Reading a nanobody interface with a Pseudomonas DUF1493 protein

The target is a DUF1493 domain-containing protein from an unclassified Pseudomonas: MNLAPHFPDDRPMHLLMQLLHEELGLPERKTISLGTCVNFDLGCDGADARQLMEALEEQFDVDLNDFDSHRYFHPEGQDLSLKRRAKGRGEKLPMTIGMLYQLIKTQHWDTAELERL

The starting binder is a nanobody of 125 residues: EVQLVESGGGLVEAGGSLRLSCVASGLTLYISAMAWFRQVPGQEREFVSHIKLIGGKTYYADSVKGRFTISRDNAKNAMYLQMNELKPDDTAVYYCAARVGLMGSITEPSEYDFWGQGTQVTVSS

The site on the target is mostly helical. One stretch supplies Arg11, Pro12, His14, Leu15, Gln18, Leu19 and Glu22, and another supplies Glu58, Gln59 and Phe60, with Asp10 and Asp61 in adjoining loops. Numbering is sequential along each chain and follows no antibody scheme.

All structures and effects on binding described here are computed, and none is measured in a laboratory. Each variant is made from, and compared with, the best design so far, called the template.

What happens with K52R in CDR2 and L102R in CDR3? Computed binding goes down sharply. In the template, binder Lys52 forms a salt bridge with target Asp61, and binder Leu102 rests against target Gln18, Leu19 and Gln59. The variant cannot be placed reliably. A charge may be unwelcome in the partly nonpolar spot that leucine fills, though either change could be responsible.

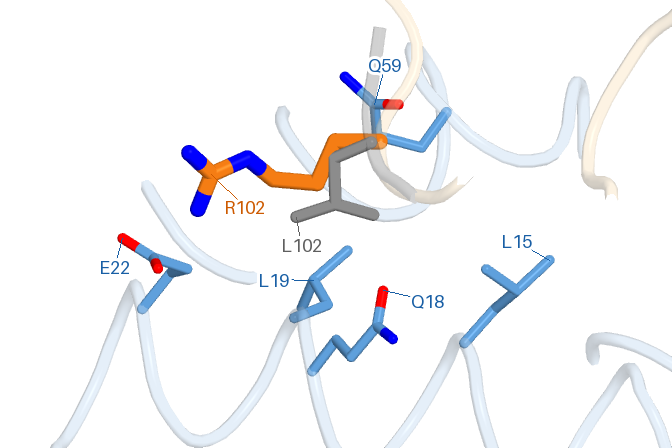
L102R laid onto the template's pose, with the old side chain gray, the new one orange, and target Leu15, Gln18, Leu19, Glu22 and Gln59 blue. In every panel, a dashed line is a polar contact in that particular model; the text follows the consensus of the predictions, so the two can differ.

How does G101Y in CDR3 fare? It scores far below the template. The glycine only grazes target Leu15 and Gln18, and with tyrosine no convincing complex emerges. A light contact need not mean spare room, and the ring is probably too bulky here.

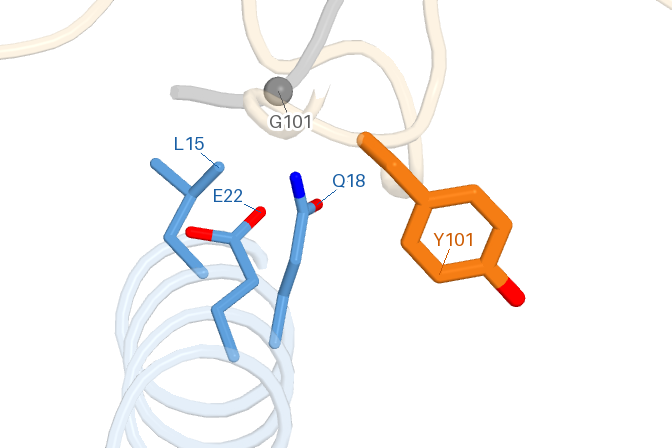
G101Y beside target Leu15, Gln18 and Glu22.

What about T28Q in CDR1 with Y59H in CDR2? Predicted affinity stays about level, and the template is kept. Binder residue 28 still hydrogen bonds to target Arg11 through backbone, an interaction that can survive a side-chain swap. Binder His59 loses the tyrosine's hydrogen bond to target Asp61, which suggests that this bond is dispensable.

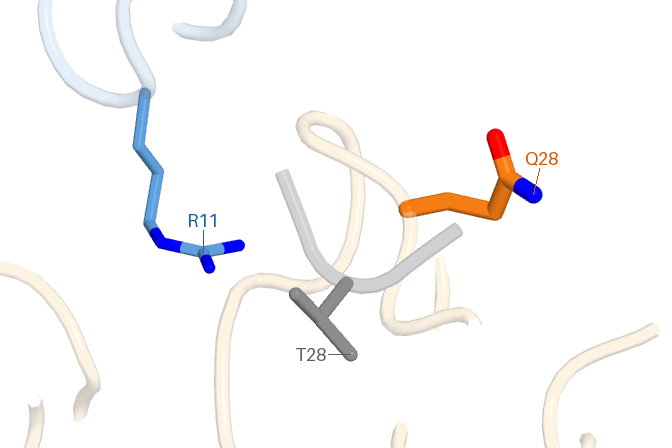
T28Q beside target Arg11.

Where do I54M and Y59A, both in CDR2, leave the design? It comes out behind in the prediction. Binder Met54 touches target Arg11, Pro12 and Phe60 as isoleucine does, while Ala59 gives up the bond to target Asp61. Binder Arg72 also loses its unfavorable closeness to target Arg11. Flexible methionine may fit less snugly, or alanine may remove too much at 59.

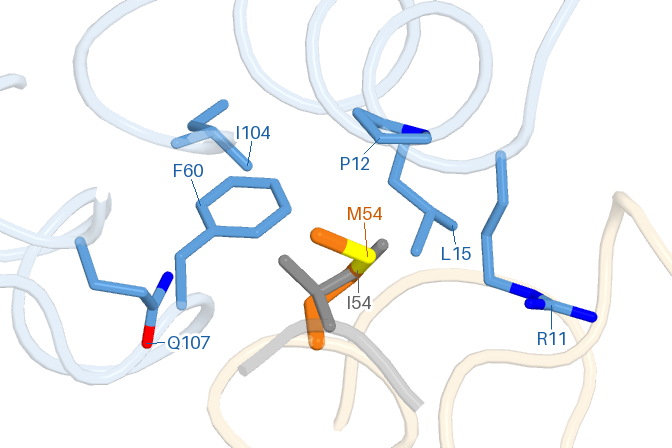
I54M among target residues including Arg11, Pro12 and Phe60.

What follows from L102G and G104N in CDR3? The variant is predicted to bind much more weakly, and its position on the target is uncertain. Glycine removes the side chain that meets target Gln18, Leu19 and Gln59, a plausible cause. Binder Gly104 has no lasting contact, but replacing it could also disturb the loop's shape.

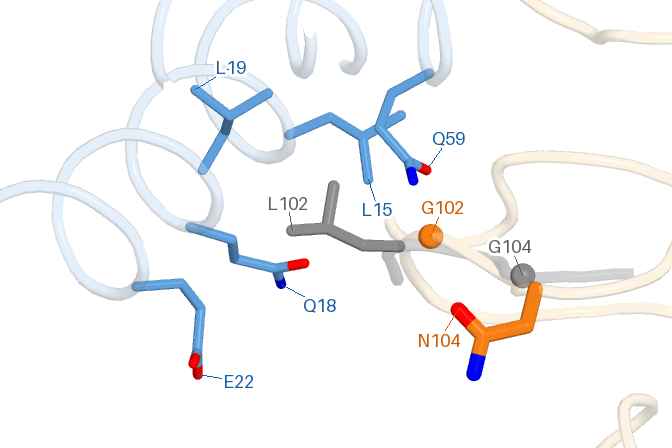
L102G and G104N laid onto the template's pose, near target Leu15, Gln18, Leu19, Glu22 and Gln59.

Does I31V in CDR1 make a difference? Computed binding is essentially unchanged, so the template stays. Both residues make a backbone hydrogen bond with target Arg11, and shortening the side chain by one carbon apparently costs little.

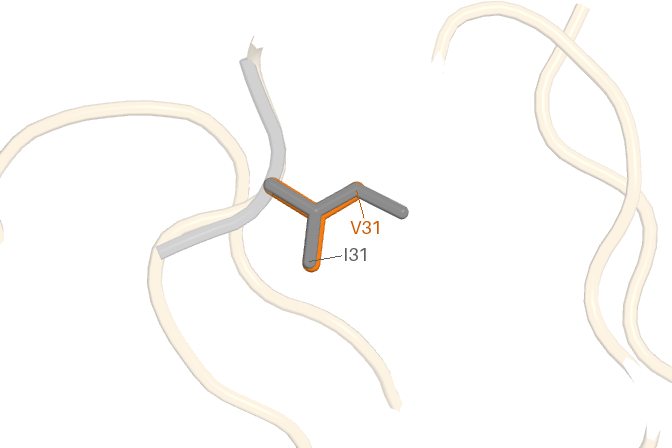
I31V, with no target residue close enough to draw.

How do Y30L in CDR1 and M103S in CDR3 compare with the template? The variant scores about the same and is not carried forward. Binder Leu30 takes over the tyrosine's contact with target His14, so an aromatic ring seems unnecessary. Binder Ser103 keeps the backbone hydrogen bond to target Gln59 despite being much smaller than methionine.

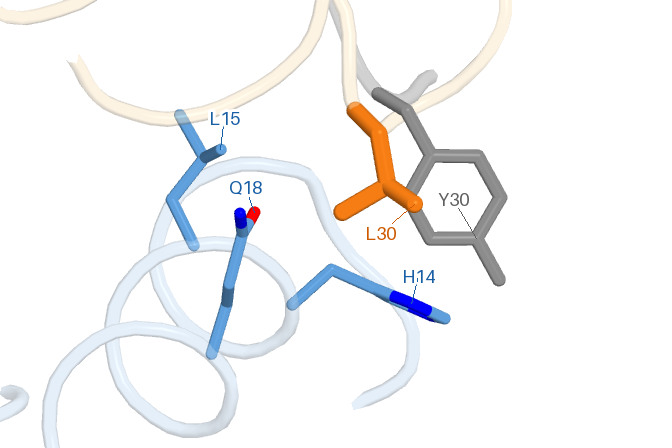
Y30L beside target His14, Leu15 and Gln18.

What do Y30F and S32T do in CDR1? Predicted affinity decreases. Binder Phe30 no longer holds steadily against target His14, while Thr32 stays on target Leu15, which binder Ile54 now also reaches. Threonine's extra methyl group may shift the loop, but its effect cannot be separated from the loss of the tyrosine hydroxyl.

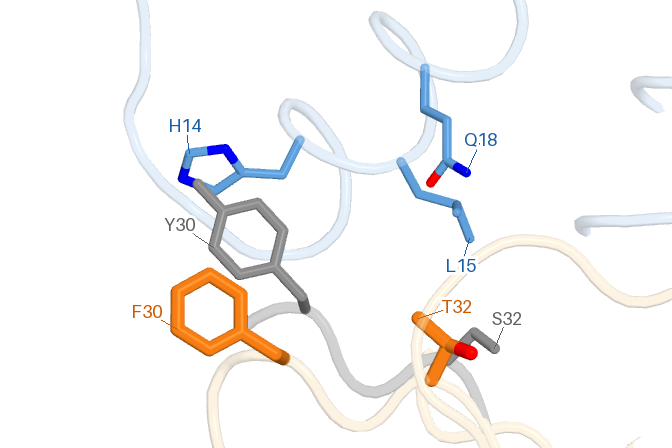
S32T and Y30F beside target His14, Leu15 and Gln18.

What is the effect of I54G in CDR2? The variant comes out far behind in the prediction, with no dependable bound arrangement. Isoleucine lies against target Arg11, Pro12 and Phe60, and glycine has no side chain to cover that surface. Because this change stands alone, it points to the value of nonpolar bulk at 54, although added loop flexibility may also matter.

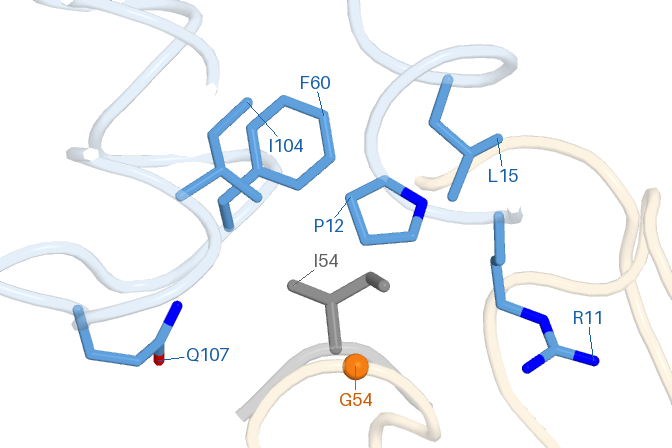
I54G laid onto the template's pose, near target residues including Arg11, Pro12 and Phe60.

How does the design respond to K57E in CDR2? Computed binding goes down steeply, and the complex is no longer modelled with confidence. The lysine lies against target Asp61. Glutamate would put one negative charge beside another, so repulsion is the likely explanation.

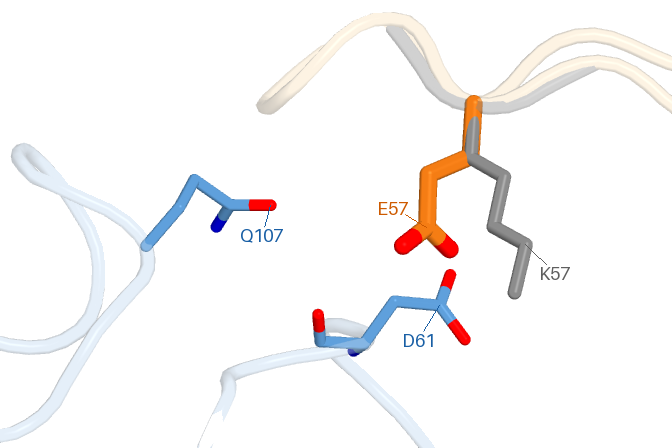
K57E laid onto the template's pose, near target Asp61 and Gln107.

What comes of S32K in CDR1 with L53I in CDR2? This variant scores far below the template. Binder Ser32 normally sits against target Leu15, and binder Leu53 against target Arg11, but the new pair yields no trustworthy placement. A long, charged lysine may not fit beside Leu15, and the altered branching at 53 could contribute.

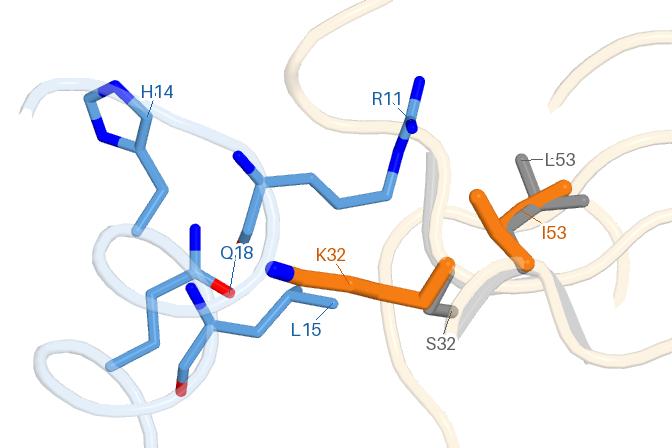
S32K and L53I laid onto the template's pose, near target Arg11, His14, Leu15 and Gln18.

And L29G with Y30N, both in CDR1? The variant is predicted to bind more weakly. Binder Leu29 leans on target Asp10, Arg11 and His14, and binder Tyr30 on His14, whereas their replacements only brush the surface. Elsewhere, binder Lys52 trades target Asp61 for Gln59, binder Lys57 and Tyr59 gain bonds to target Glu58, and binder Met103 loses its bond to Gln59. The new polar contacts apparently do not repay the losses.

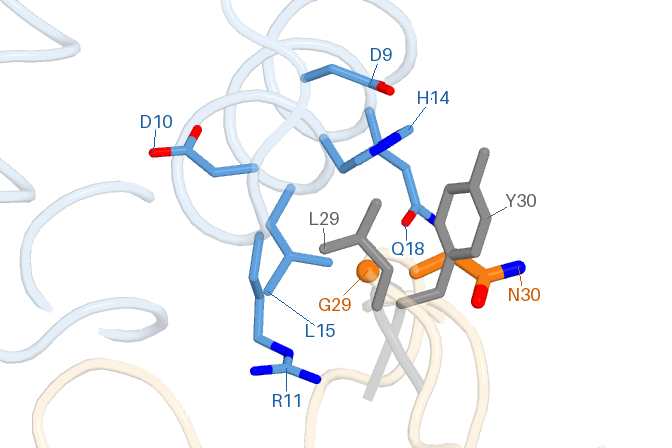
L29G and Y30N near target residues including Asp10, Arg11, His14 and Leu15.

What does V100T do in CDR3? Predicted affinity increases, and this variant becomes the template. Valine has no steady contact, whereas binder Thr100 makes a backbone hydrogen bond with target Gln18. Binder Lys57 gains a backbone bond to target Asp61, and binder Arg72 is no longer close to the like charge of target Arg11, though binder Met103 loses its bond to target Gln59. Since the new bonds involve backbone, the benefit may come from how the loops settle.

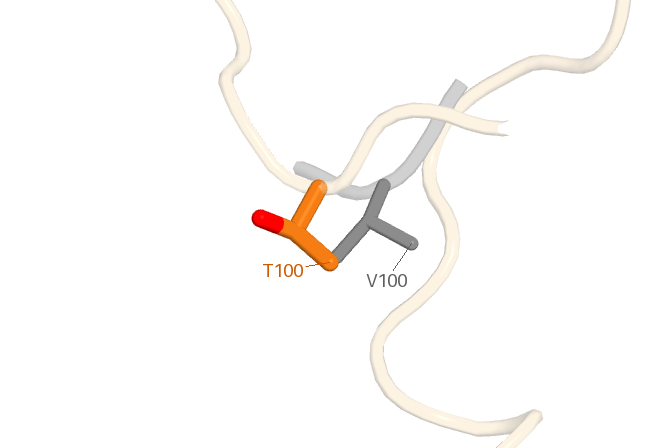
V100T, with no target residue close enough to draw.

With Thr100 in place, how do S32L in CDR1 and G55F in CDR2 fare? Computed binding goes far down, and no reliable complex is found. Binder Ser32 contacts target Leu15, and binder Gly55 skims target Phe60, Asp61 and Gln107. Both changes add bulk close to the target, so crowding at either position is plausible.

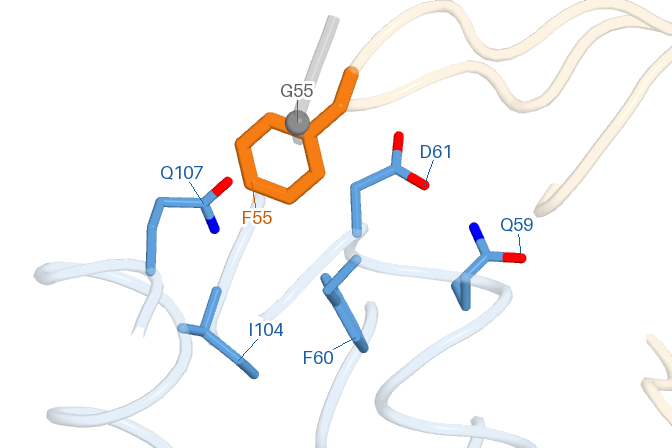
G55F near target Gln59, Phe60, Asp61, Ile104 and Gln107.

What results from I31L in CDR1 and G101S in CDR3? The variant comes out ahead in the prediction, and both changes join V100T in the template. Binder Leu31 keeps the backbone bond to target Arg11, and Ser101 lightly touches target Gln18 and Glu22. Next door, binder Leu102 adds contacts with target Leu15 and Phe60 and a backbone bond to Gln18, while binder Leu29 eases off target His14. Serine may steady CDR3 without tyrosine's bulk, but neither change can be credited alone.

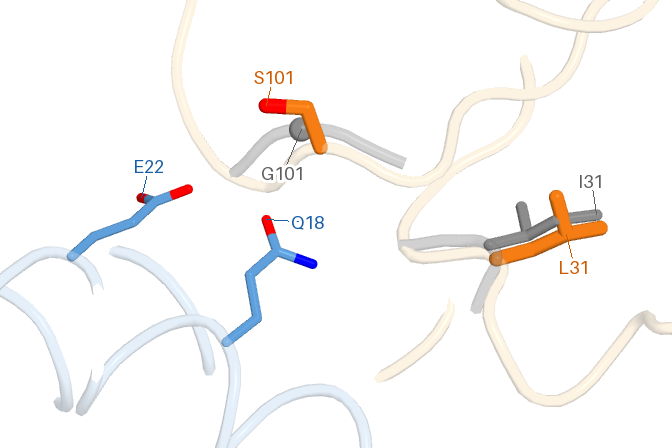
I31L and G101S, with target Gln18 and Glu22.

Where do S32T in CDR1 and L102F in CDR3 lead? The variant scores below the template. Binder Phe102 touches the same target residues as leucine but lacks the backbone bond to Gln18. Binder Thr32 stays on target Leu15, and Leu29 settles back against target Asp10, Arg11 and His14. The ring may displace the backbone, although S32T has now appeared in two variants that fall behind and could share the blame.

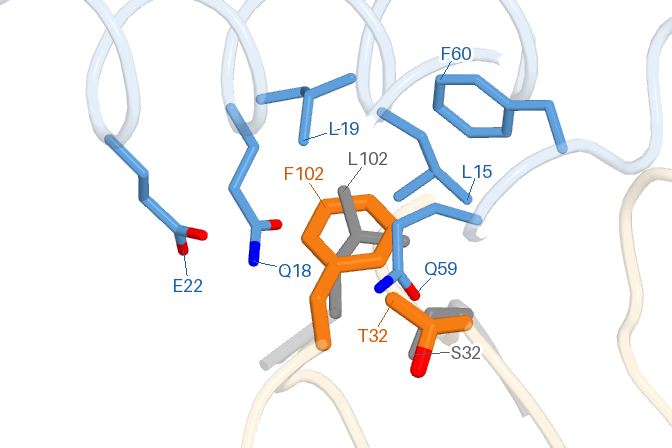
L102F and S32T near target Leu15, Gln18, Leu19, Glu22, Gln59 and Phe60.

What happens with L29F in CDR1 and G56N in CDR2? Predicted affinity decreases greatly, leaving the binding geometry unresolved. In the template, binder Leu29 only skirts target Asp9, Asp10, Arg11 and His14, and binder Gly56 just reaches target Asp61. These faint contacts do not explain so large a loss.

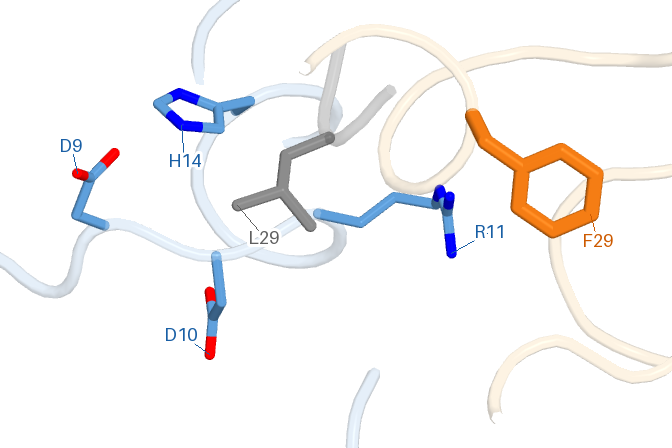
L29F laid onto the template's pose, near target Asp9, Asp10, Arg11 and His14.

How do T100L and L102V in CDR3 turn out? Computed binding holds about steady, and the template is retained. Binder Leu100 keeps the backbone bond to target Gln18, so that bond does not require threonine's hydroxyl. Binder Val102 keeps its own bond to Gln18 but no longer reaches target Leu19 or Phe60. Binder Lys52 switches from the backbone of target Glu58 to Gln59, and Lys57 loses its backbone bond to target Asp61. A new contact between binder Met103 and target Glu22 may help offset the losses.

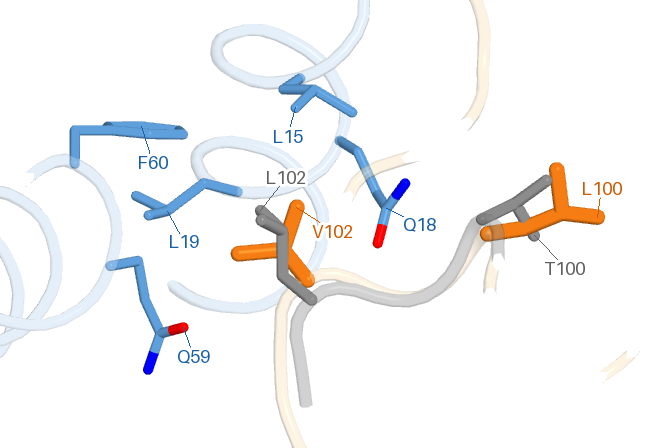
L102V and T100L near target Leu15, Gln18, Leu19, Gln59 and Phe60.

The best design overall carries I31L, V100T and G101S. It is predicted to bind much more tightly than the starting nanobody, and its interface is modelled with confidence.

Its sequence is: EVQLVESGGGLVEAGGSLRLSCVASGLTLYLSAMAWFRQVPGQEREFVSHIKLIGGKTYYADSVKGRFTISRDNAKNAMYLQMNELKPDDTAVYYCAARTSLMGSITEPSEYDFWGQGTQVTVSS

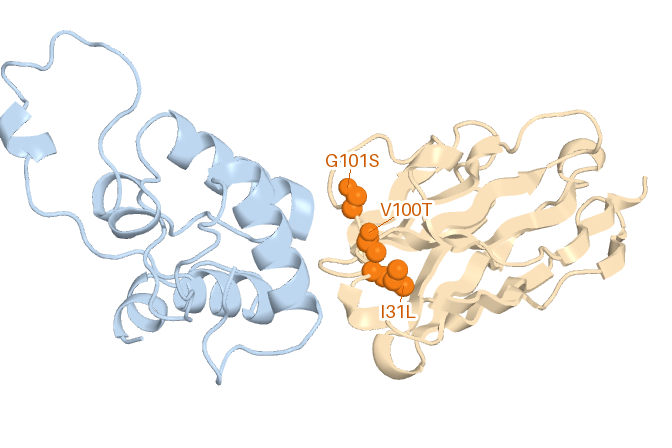
The whole final complex, with the target pale blue, the binder pale orange and the side chains changed by I31L, V100T and G101S as orange spheres.

Against this target, the predictions favor two aliphatic anchors. Binder Ile54 covers target Arg11, Pro12 and Phe60, while binder Leu102 covers target Leu15, Gln18, Leu19, Gln59 and Phe60, with valine tolerated at 102 alongside T100L. Backbone hydrogen bonds surround them, linking binder positions 28 and 31 to target Arg11, and 100 and 102 to target Gln18, and these survive several side-chain swaps. The predictions also favor tyrosine or leucine at binder 30 against target His14, and keeping the binder's lysines at 52 and 57 near the acidic target residues Glu58 and Asp61. Binder position 101 appears to suit a small residue such as serine.

The clearest things to avoid in the binder, each predicted from a single change, are removing the side chain at 54, putting a negative charge at 57 and placing a large ring at 101. Paired changes suggest, less firmly, keeping Leu29, Ser32, Leu53, Gly55 and Gly56, and avoiding glycine, arginine or phenylalanine at 102.